# Designing an antibody against a DUF4296 protein

The target is a DUF4296 domain-containing protein from Bacteroidota: MVRICFLCLFLLSIYSCKQKTQIPSNLLDEDKMVEIITQLEITQAYFKIKSVSPDSISSTNHYQKQQFDSIFKQHNISYEAFNNSLMYYASEPNKIMEIYSQVVVSLSEQQASFH

The starting antibody Fv is: VH: EVKLEESGGGLVQPGGSMKLSCAASGFIVGHVVMDWVRQSPEKGLEWVAEIAMKVLGSAIHYAESVKGRFTVSRDDSKSSVYLQMNSLRAEDTGIYYCSGNFFAYWGQGTLVTVSA VL: QVVLTQSPGIMSASPGEKVTITCSASSSLNRVYWFQQKPGTSPKLWIYSTSNLNSGVPARFRGSGSGTSYSLTISRMEAEDAATYYCQQMSVESITFGGGTKLEIK

Every structure here is predicted, and every effect on binding is a model's judgment of the interface, not a measurement.

## The heavy-chain loops and their light-chain neighbors

The first candidate changes H:histidine 31 to asparagine and H:methionine 53 to glutamine (H: and L: mark the antibody's heavy and light chains, each numbered sequentially, and target residues have no prefix). The model finds it more likely to bind than the start, making it the best design so far. H:Asn31 rests against Gln110 as the histidine did, while H:Gln53 only grazes Ile42 and Tyr46, where the methionine packed. These contacts do not explain the gain.

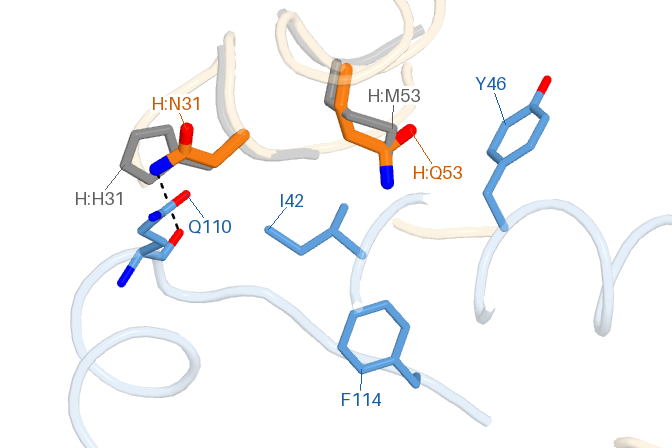
H:methionine 53 to glutamine and H:histidine 31 to asparagine, with old side chains in gray, new ones in orange, and target residues Ile42, Tyr46 and Gln110 in blue. Only one of the repeated predictions is pictured each time, with dashes for its possible hydrogen bonds; only those that persist from model to model count as bonds in the text.

With both mutations kept, the next candidate changes H:phenylalanine 102 to leucine and L:glutamate 93 to leucine. It is less likely to bind, by the model, and is dropped. H:Phe102 lies against Tyr46 and Ile49, whereas leucine keeps only Ile49. Position L:93 skims Tyr63 either way, so the lost aromatic contact is the more plausible cause.

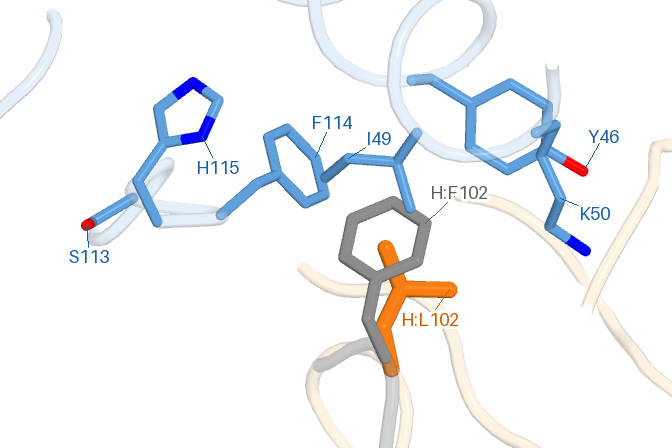
H:phenylalanine 102 to leucine, shown with Tyr46, Ile49 and Phe114.

Changing H:glutamine 53 to valine and L:arginine 31 to serine makes predicted binding far less likely. Position H:53 has little contact before or after. L:Arg31, however, hydrogen-bonds to the backbone of Lys48, Ile49 and Ser51, and serine finds no lasting contact. It is probably too short to reach the backbone that arginine engages with its long arm and several hydrogen-bond donors.

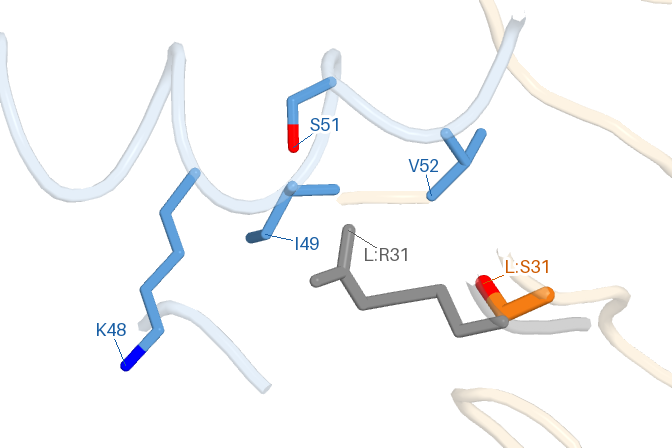
L:arginine 31 to serine, shown with Lys48, Ile49 and Ser51.

Next come H:phenylalanine 102 to methionine, L:serine 28 to aspartate and L:methionine 90 to glutamate. The model rates this candidate much less likely to bind. H:Met102 keeps Tyr46 and Ile49 and adds Lys50 and Phe114, while L:Asp28 stays at the fringe. L:Glu90 trades packing against Ile49 for a salt bridge to Lys50. Burying a charge beside a hydrophobic residue may cost more than the bridge repays, though no single mutation can be blamed.

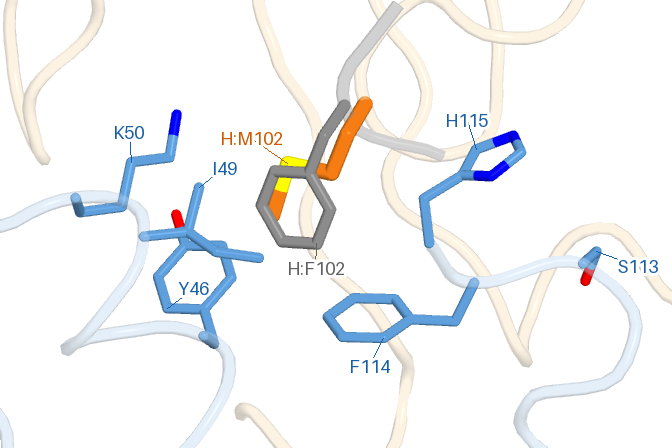
H:phenylalanine 102 to methionine, shown with Tyr46, Ile49, Lys50 and Phe114.

## CDR-H2 and the helix around Tyr46

Another candidate pairs H:glutamate 50 to tryptophan with H:leucine 56 to isoleucine. Binding becomes far less likely in the model, which cannot place the antibody with confidence. In the best design so far, H:Glu50 hydrogen-bonds to Tyr46 and forms a salt bridge with Lys50, while H:Leu56 nestles against Thr43, Tyr46 and Phe47. A bulky, neutral tryptophan cannot supply that bridge, and isoleucine's branch near the backbone may fit the helix poorly.

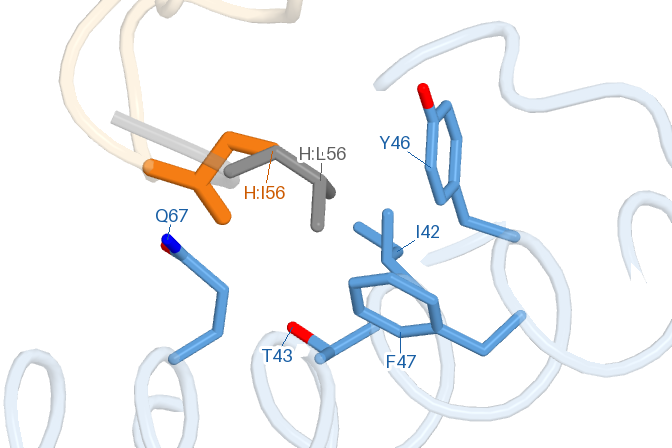
H:leucine 56 to isoleucine, overlaid on the earlier design's pose with Thr43, Tyr46 and Phe47.

With H:leucine 56 to alanine and L:leucine 29 to tyrosine, the design is predicted to be much less likely to bind. Alanine gives up the leucine's packing and merely brushes Thr43 and Gln67. H:Ala52 also loses Tyr46, and L:Asn30 and L:Ser91 each lose a hydrogen bond. L:Tyr29 spreads over Ser51, Val52 and Ser53, and L:Arg31 gains contacts, but these apparently do not compensate.

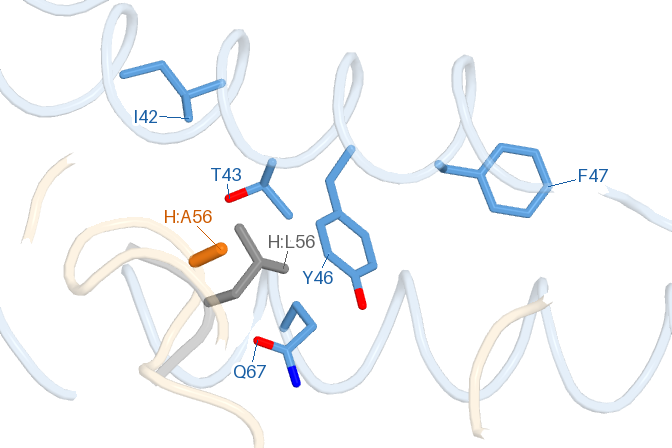
H:leucine 56 to alanine, shown with Thr43, Tyr46, Phe47 and Gln67.

The next candidate combines H:valine 55 to threonine, L:serine 91 to aspartate and L:valine 92 to glutamine. By the model, it is far less likely to bind, and no reliable pose emerges. H:Val55 had packed against Gln39 and Ile42, L:Val92 against Phe47 and Lys50, and L:Ser91 against Val52, with a backbone hydrogen bond to Lys50. All three replacements are more polar, which may suit these partly hydrophobic patches poorly.

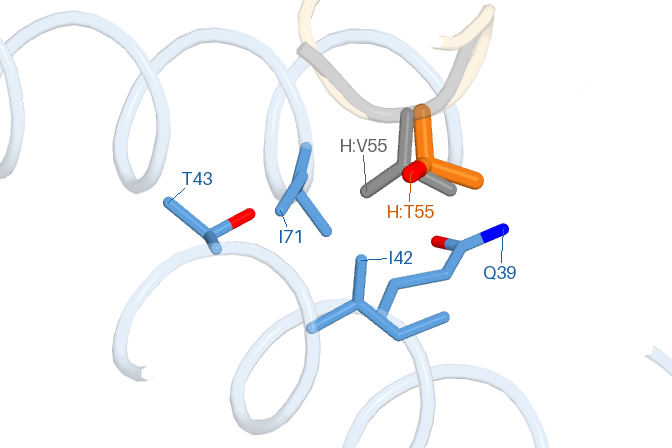
H:valine 55 to threonine, overlaid on the earlier design's pose with Gln39 and Ile42.

## The light chain and the loop around Val52

Mutating L:tyrosine 48 to phenylalanine and L:valine 92 to phenylalanine leaves the predicted chance of binding about the same, so neither is kept. L:Phe48 still meets His115, suggesting that this contact does not need the hydroxyl. L:Phe92 exchanges Phe47 and Lys50 for Tyr46 and Tyr63, seemingly an even trade.

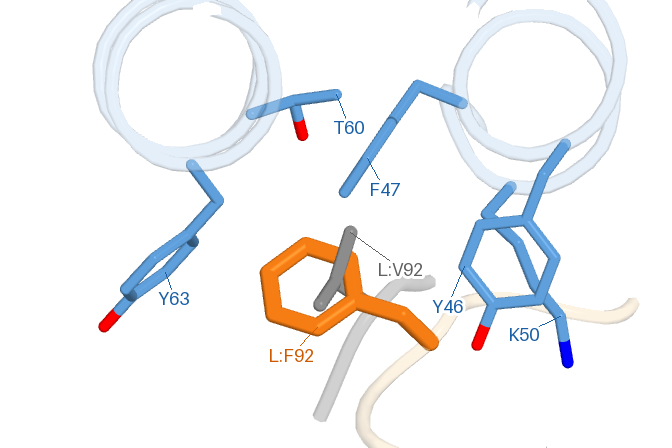
L:valine 92 to phenylalanine, shown with Tyr46, Phe47, Lys50 and Tyr63.

The following candidate carries H:leucine 56 to phenylalanine, L:tyrosine 48 to tryptophan and L:serine 91 to phenylalanine. The model considers it about as likely to bind as the best design so far, which stays in place. H:Phe56 holds Thr43 and Tyr46 and swaps Phe47 for Gln67. L:Trp48 adds Ile49 and Phe114, and L:Phe91 covers Ser51 through Pro54 while keeping its backbone bond. New hydrogen bonds appear elsewhere, but H:Glu50 and H:Ala52 lose their contacts with Tyr46, so gains and losses may cancel.

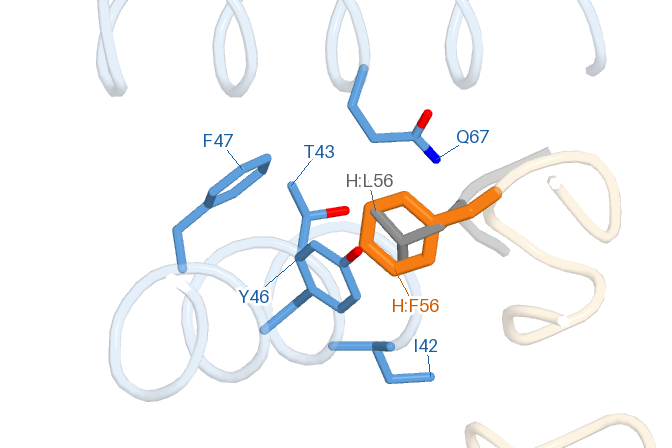
H:leucine 56 to phenylalanine, shown with Thr43, Tyr46, Phe47 and Gln67.

Next are L:asparagine 30 to tyrosine and L:glutamine 89 to leucine. This candidate is more likely to bind, by the model, and becomes the best design so far. L:Tyr30 gives up the asparagine's hydrogen bonds to Ser51, keeps the backbone pairing with Val52, and extends its packing to Ser53 and Pro54. L:Leu89 settles against Val52, which glutamine hardly reached. Both plausibly help by covering the loop's nonpolar surface.

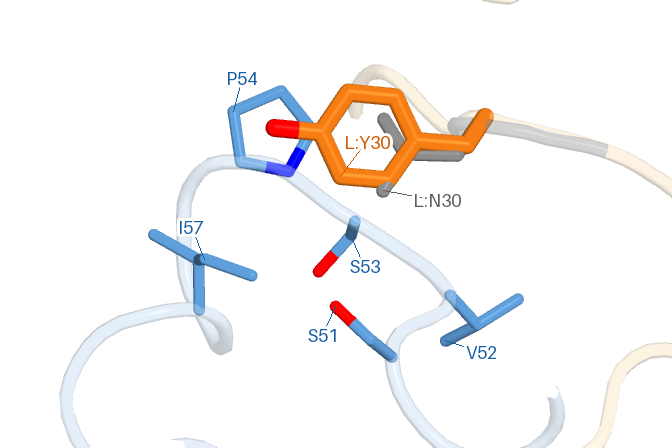
L:asparagine 30 to tyrosine, shown with Ser51, Val52, Ser53 and Pro54.

## CDR-H2 and CDR-L1, from Tyr46 to Ser51

On that new background, a candidate changes H:alanine 52 to aspartate, H:leucine 56 to threonine and L:arginine 31 to isoleucine. The model judges binding far less likely and gives no trustworthy pose. Previously, H:Ala52 and H:Leu56 both sat against Tyr46, and L:Arg31 bonded to the backbone of Lys48 and Ser51. Added charge and polarity beside the ring could be responsible, as could isoleucine's lack of side-chain hydrogen bonds.

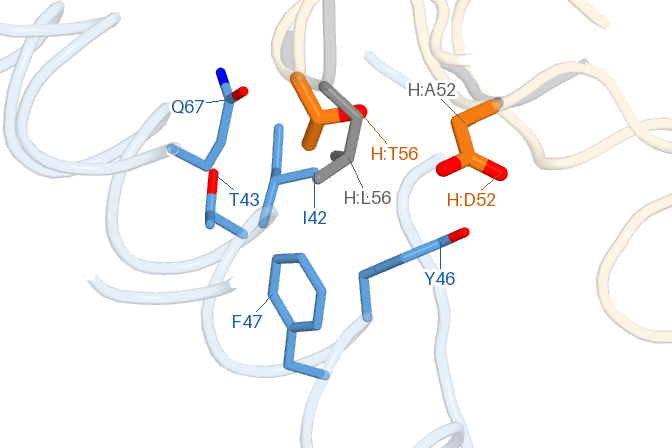
H:leucine 56 to threonine and H:alanine 52 to aspartate, overlaid on the earlier design's pose with Thr43, Tyr46 and Phe47.

Pairing H:glycine 57 to isoleucine with L:arginine 31 to threonine gives a design much less likely to bind, according to the model. H:Ile57 reaches Ser70, where glycine only skimmed Gln67, but L:Thr31 has no stable hold on the target. The antibody shifts, and CDR-H2 loses packing on Tyr46 and Phe47 and a backbone bond to Gln67. The resemblance to the serine candidate points toward the short side chain at L:31.

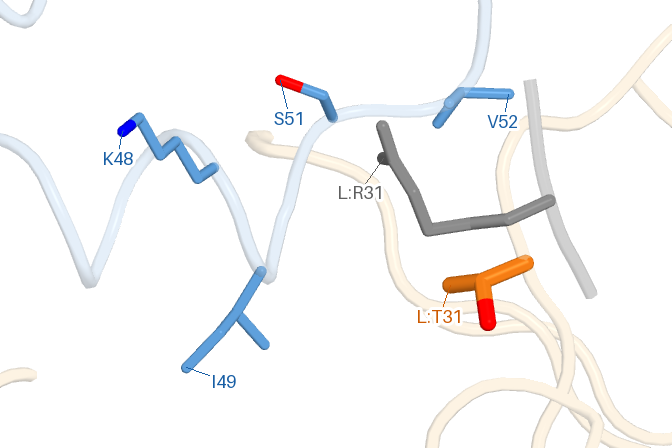
L:arginine 31 to threonine, shown with Lys48, Ile49 and Ser51.

Then come H:glycine 26 to serine and H:glutamate 50 to alanine. The predicted likelihood of binding falls sharply, and the antibody's placement is uncertain. H:Gly26 had only a glancing contact with Gln111, so removing the H:Glu50 bonds to Tyr46 and Lys50 is the likelier cause.

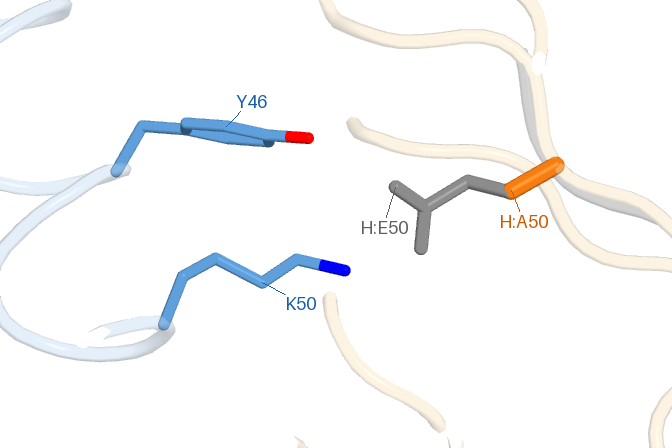
H:glutamate 50 to alanine, overlaid on the earlier design's pose with Tyr46 and Lys50.

A candidate with L:arginine 31 to phenylalanine and L:serine 91 to glycine is about equally likely to bind, by the model, and is not carried forward. L:Phe31 replaces arginine's hydrogen bonds with packing against Ser51 and Val52. L:Gly91 retains the backbone bond to Lys50, which needs no side chain. Although H:Val33 and L:Met90 lose contacts, a large ring seems able to stand in for the arginine.

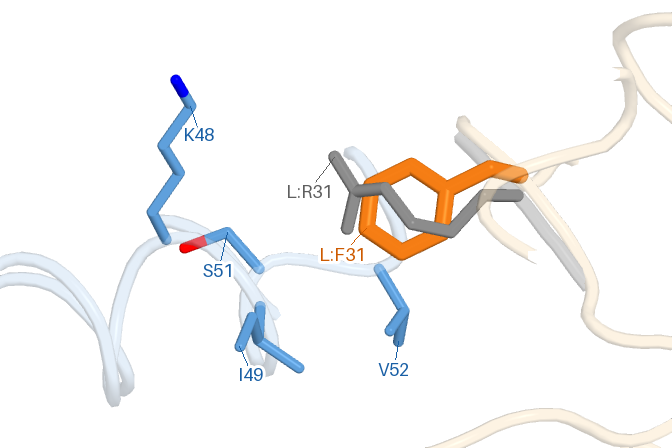
L:arginine 31 to phenylalanine, shown with Lys48, Ser51 and Val52.

Changing H:glutamate 50 to aspartate and L:tyrosine 30 to tryptophan leaves the antibody far less likely to bind in the model. L:Trp30 keeps the tyrosine's contacts and adds Ser51 and Ile57. H:Asp50 preserves the Lys50 salt bridge but loses the hydrogen bond to Tyr46, and H:Val33, H:Val55 and H:Leu56 each lose a contact. Aspartate is one carbon shorter than glutamate, so reach may matter here as well as charge.

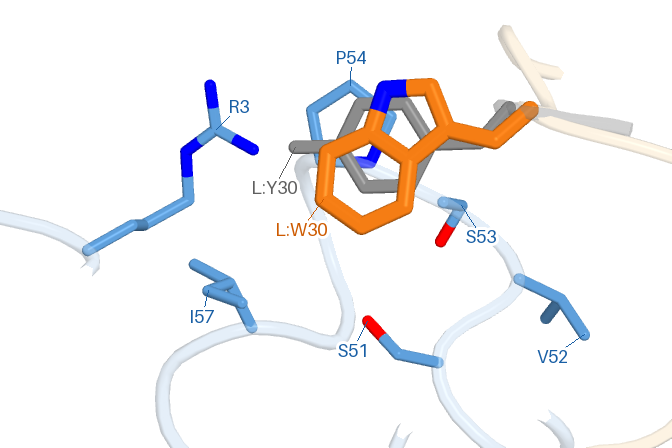
L:tyrosine 30 to tryptophan, shown with Ser51, Val52, Ser53, Pro54 and Ile57.

## CDR-H2 near Ile42 and Gln67

The next candidate brings together H:valine 55 to alanine, H:glycine 57 to isoleucine and H:asparagine 101 to aspartate. The model rates it more likely to bind, and it becomes the best design so far. H:Ala55 stays against Ile42, with its backbone bond moving from Gln67 to Gln39. H:Ile57 now bonds to Gln67 through its backbone and lies along Ser70, Ile71 and Gln74. H:Gln53 closes onto Ile42, while H:Asp101 remains peripheral. Isoleucine's coverage of the helix is an appealing explanation, but its contribution is not isolated.

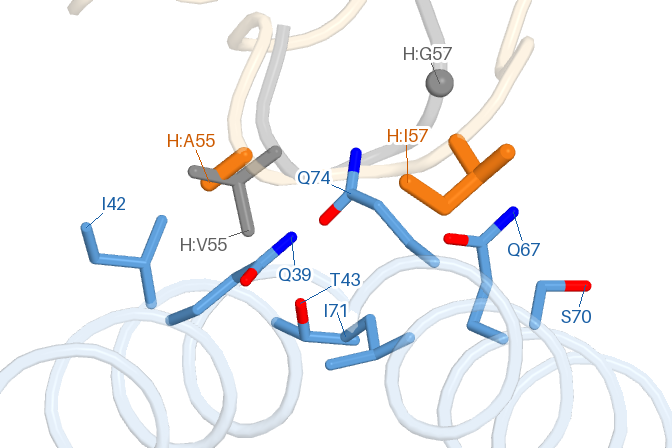
H:valine 55 to alanine and H:glycine 57 to isoleucine, shown with Gln39, Ile42, Gln67, Ser70, Ile71 and Gln74.

From there, a candidate changes H:glutamate 50 to aspartate and H:glutamine 53 to lysine. Predicted binding is much less likely. H:Lys53 meets Ile42 as glutamine did. H:Asp50 again keeps Lys50 but loses Tyr46, and neighboring contacts with Gln39, Tyr46 and Phe47 disappear. Seeing this pattern with a different partner mutation strengthens the case that aspartate is too short.

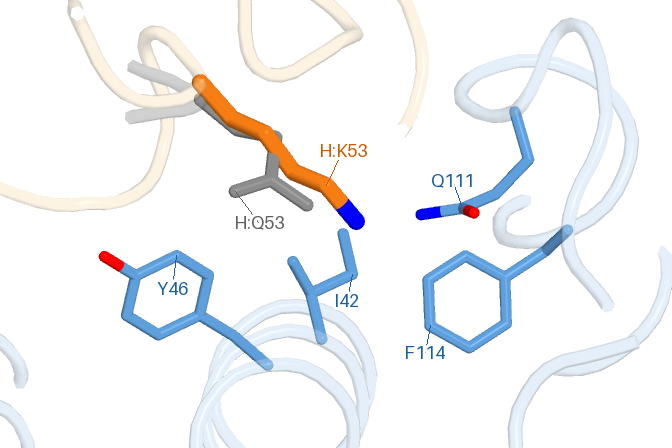
H:glutamine 53 to lysine, shown with Ile42, Tyr46, Gln111 and Phe114.

## The whole interface

The best design overall carries H:Asn31, H:Gln53, H:Ala55, H:Ile57, H:Asp101, L:Tyr30 and L:Leu89. The model is confident in its interface and finds it far more likely to bind than the start.

Its sequence is: VH: EVKLEESGGGLVQPGGSMKLSCAASGFIVGNVVMDWVRQSPEKGLEWVAEIAQKALISAIHYAESVKGRFTVSRDDSKSSVYLQMNSLRAEDTGIYYCSGDFFAYWGQGTLVTVSA VL: QVVLTQSPGIMSASPGEKVTITCSASSSLYRVYWFQQKPGTSPKLWIYSTSNLNSGVPARFRGSGSGTSYSLTISRMEAEDAATYYCQLMSVESITFGGGTKLEIK

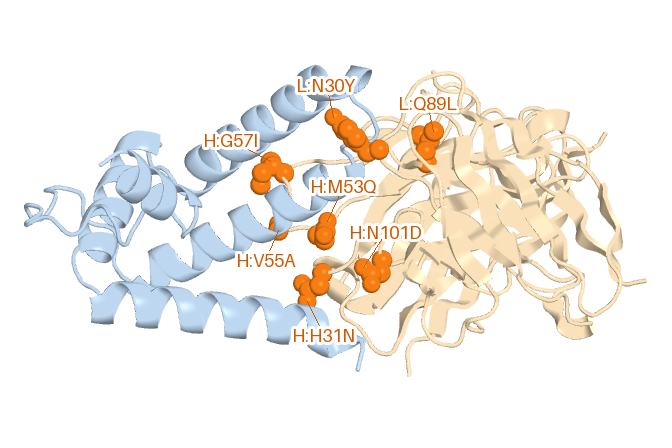
The final complex, with the target in pale blue, the antibody in pale orange, and side chains that differ from the start as orange spheres.

The predictions favor a binder built around Tyr46 and Lys50. Glutamate at H:50 has the charge and length to engage both, and every candidate replacing it fares far worse, although each carries another mutation too. Around Tyr46, they favor nonpolar packing from H:Val33, H:Ala52, H:Leu56 and H:Phe102, with L:Met90 against Ile49. Phenylalanine appears tolerable at H:56, while alanine, threonine and isoleucine there occur only in much poorer candidates.

Along the target's Ser51 to Pro54 loop, the favored arrangement is tyrosine at L:30, leucine at L:89 and a side chain at L:31 large enough to reach the target, either arginine or perhaps phenylalanine. L:91 supplies a backbone bond and accepts varied sizes, while L:92 seems to prefer a hydrophobic residue. Near Gln67, the model favors a small H:55 together with isoleucine at H:57.

The predictions argue against shortening H:50, placing small residues at L:31, and adding charge or polarity at H:52, H:56, L:90 or L:92. Extra contacts elsewhere do not improve predicted binding in any candidate that loses the hydrogen bond to Tyr46.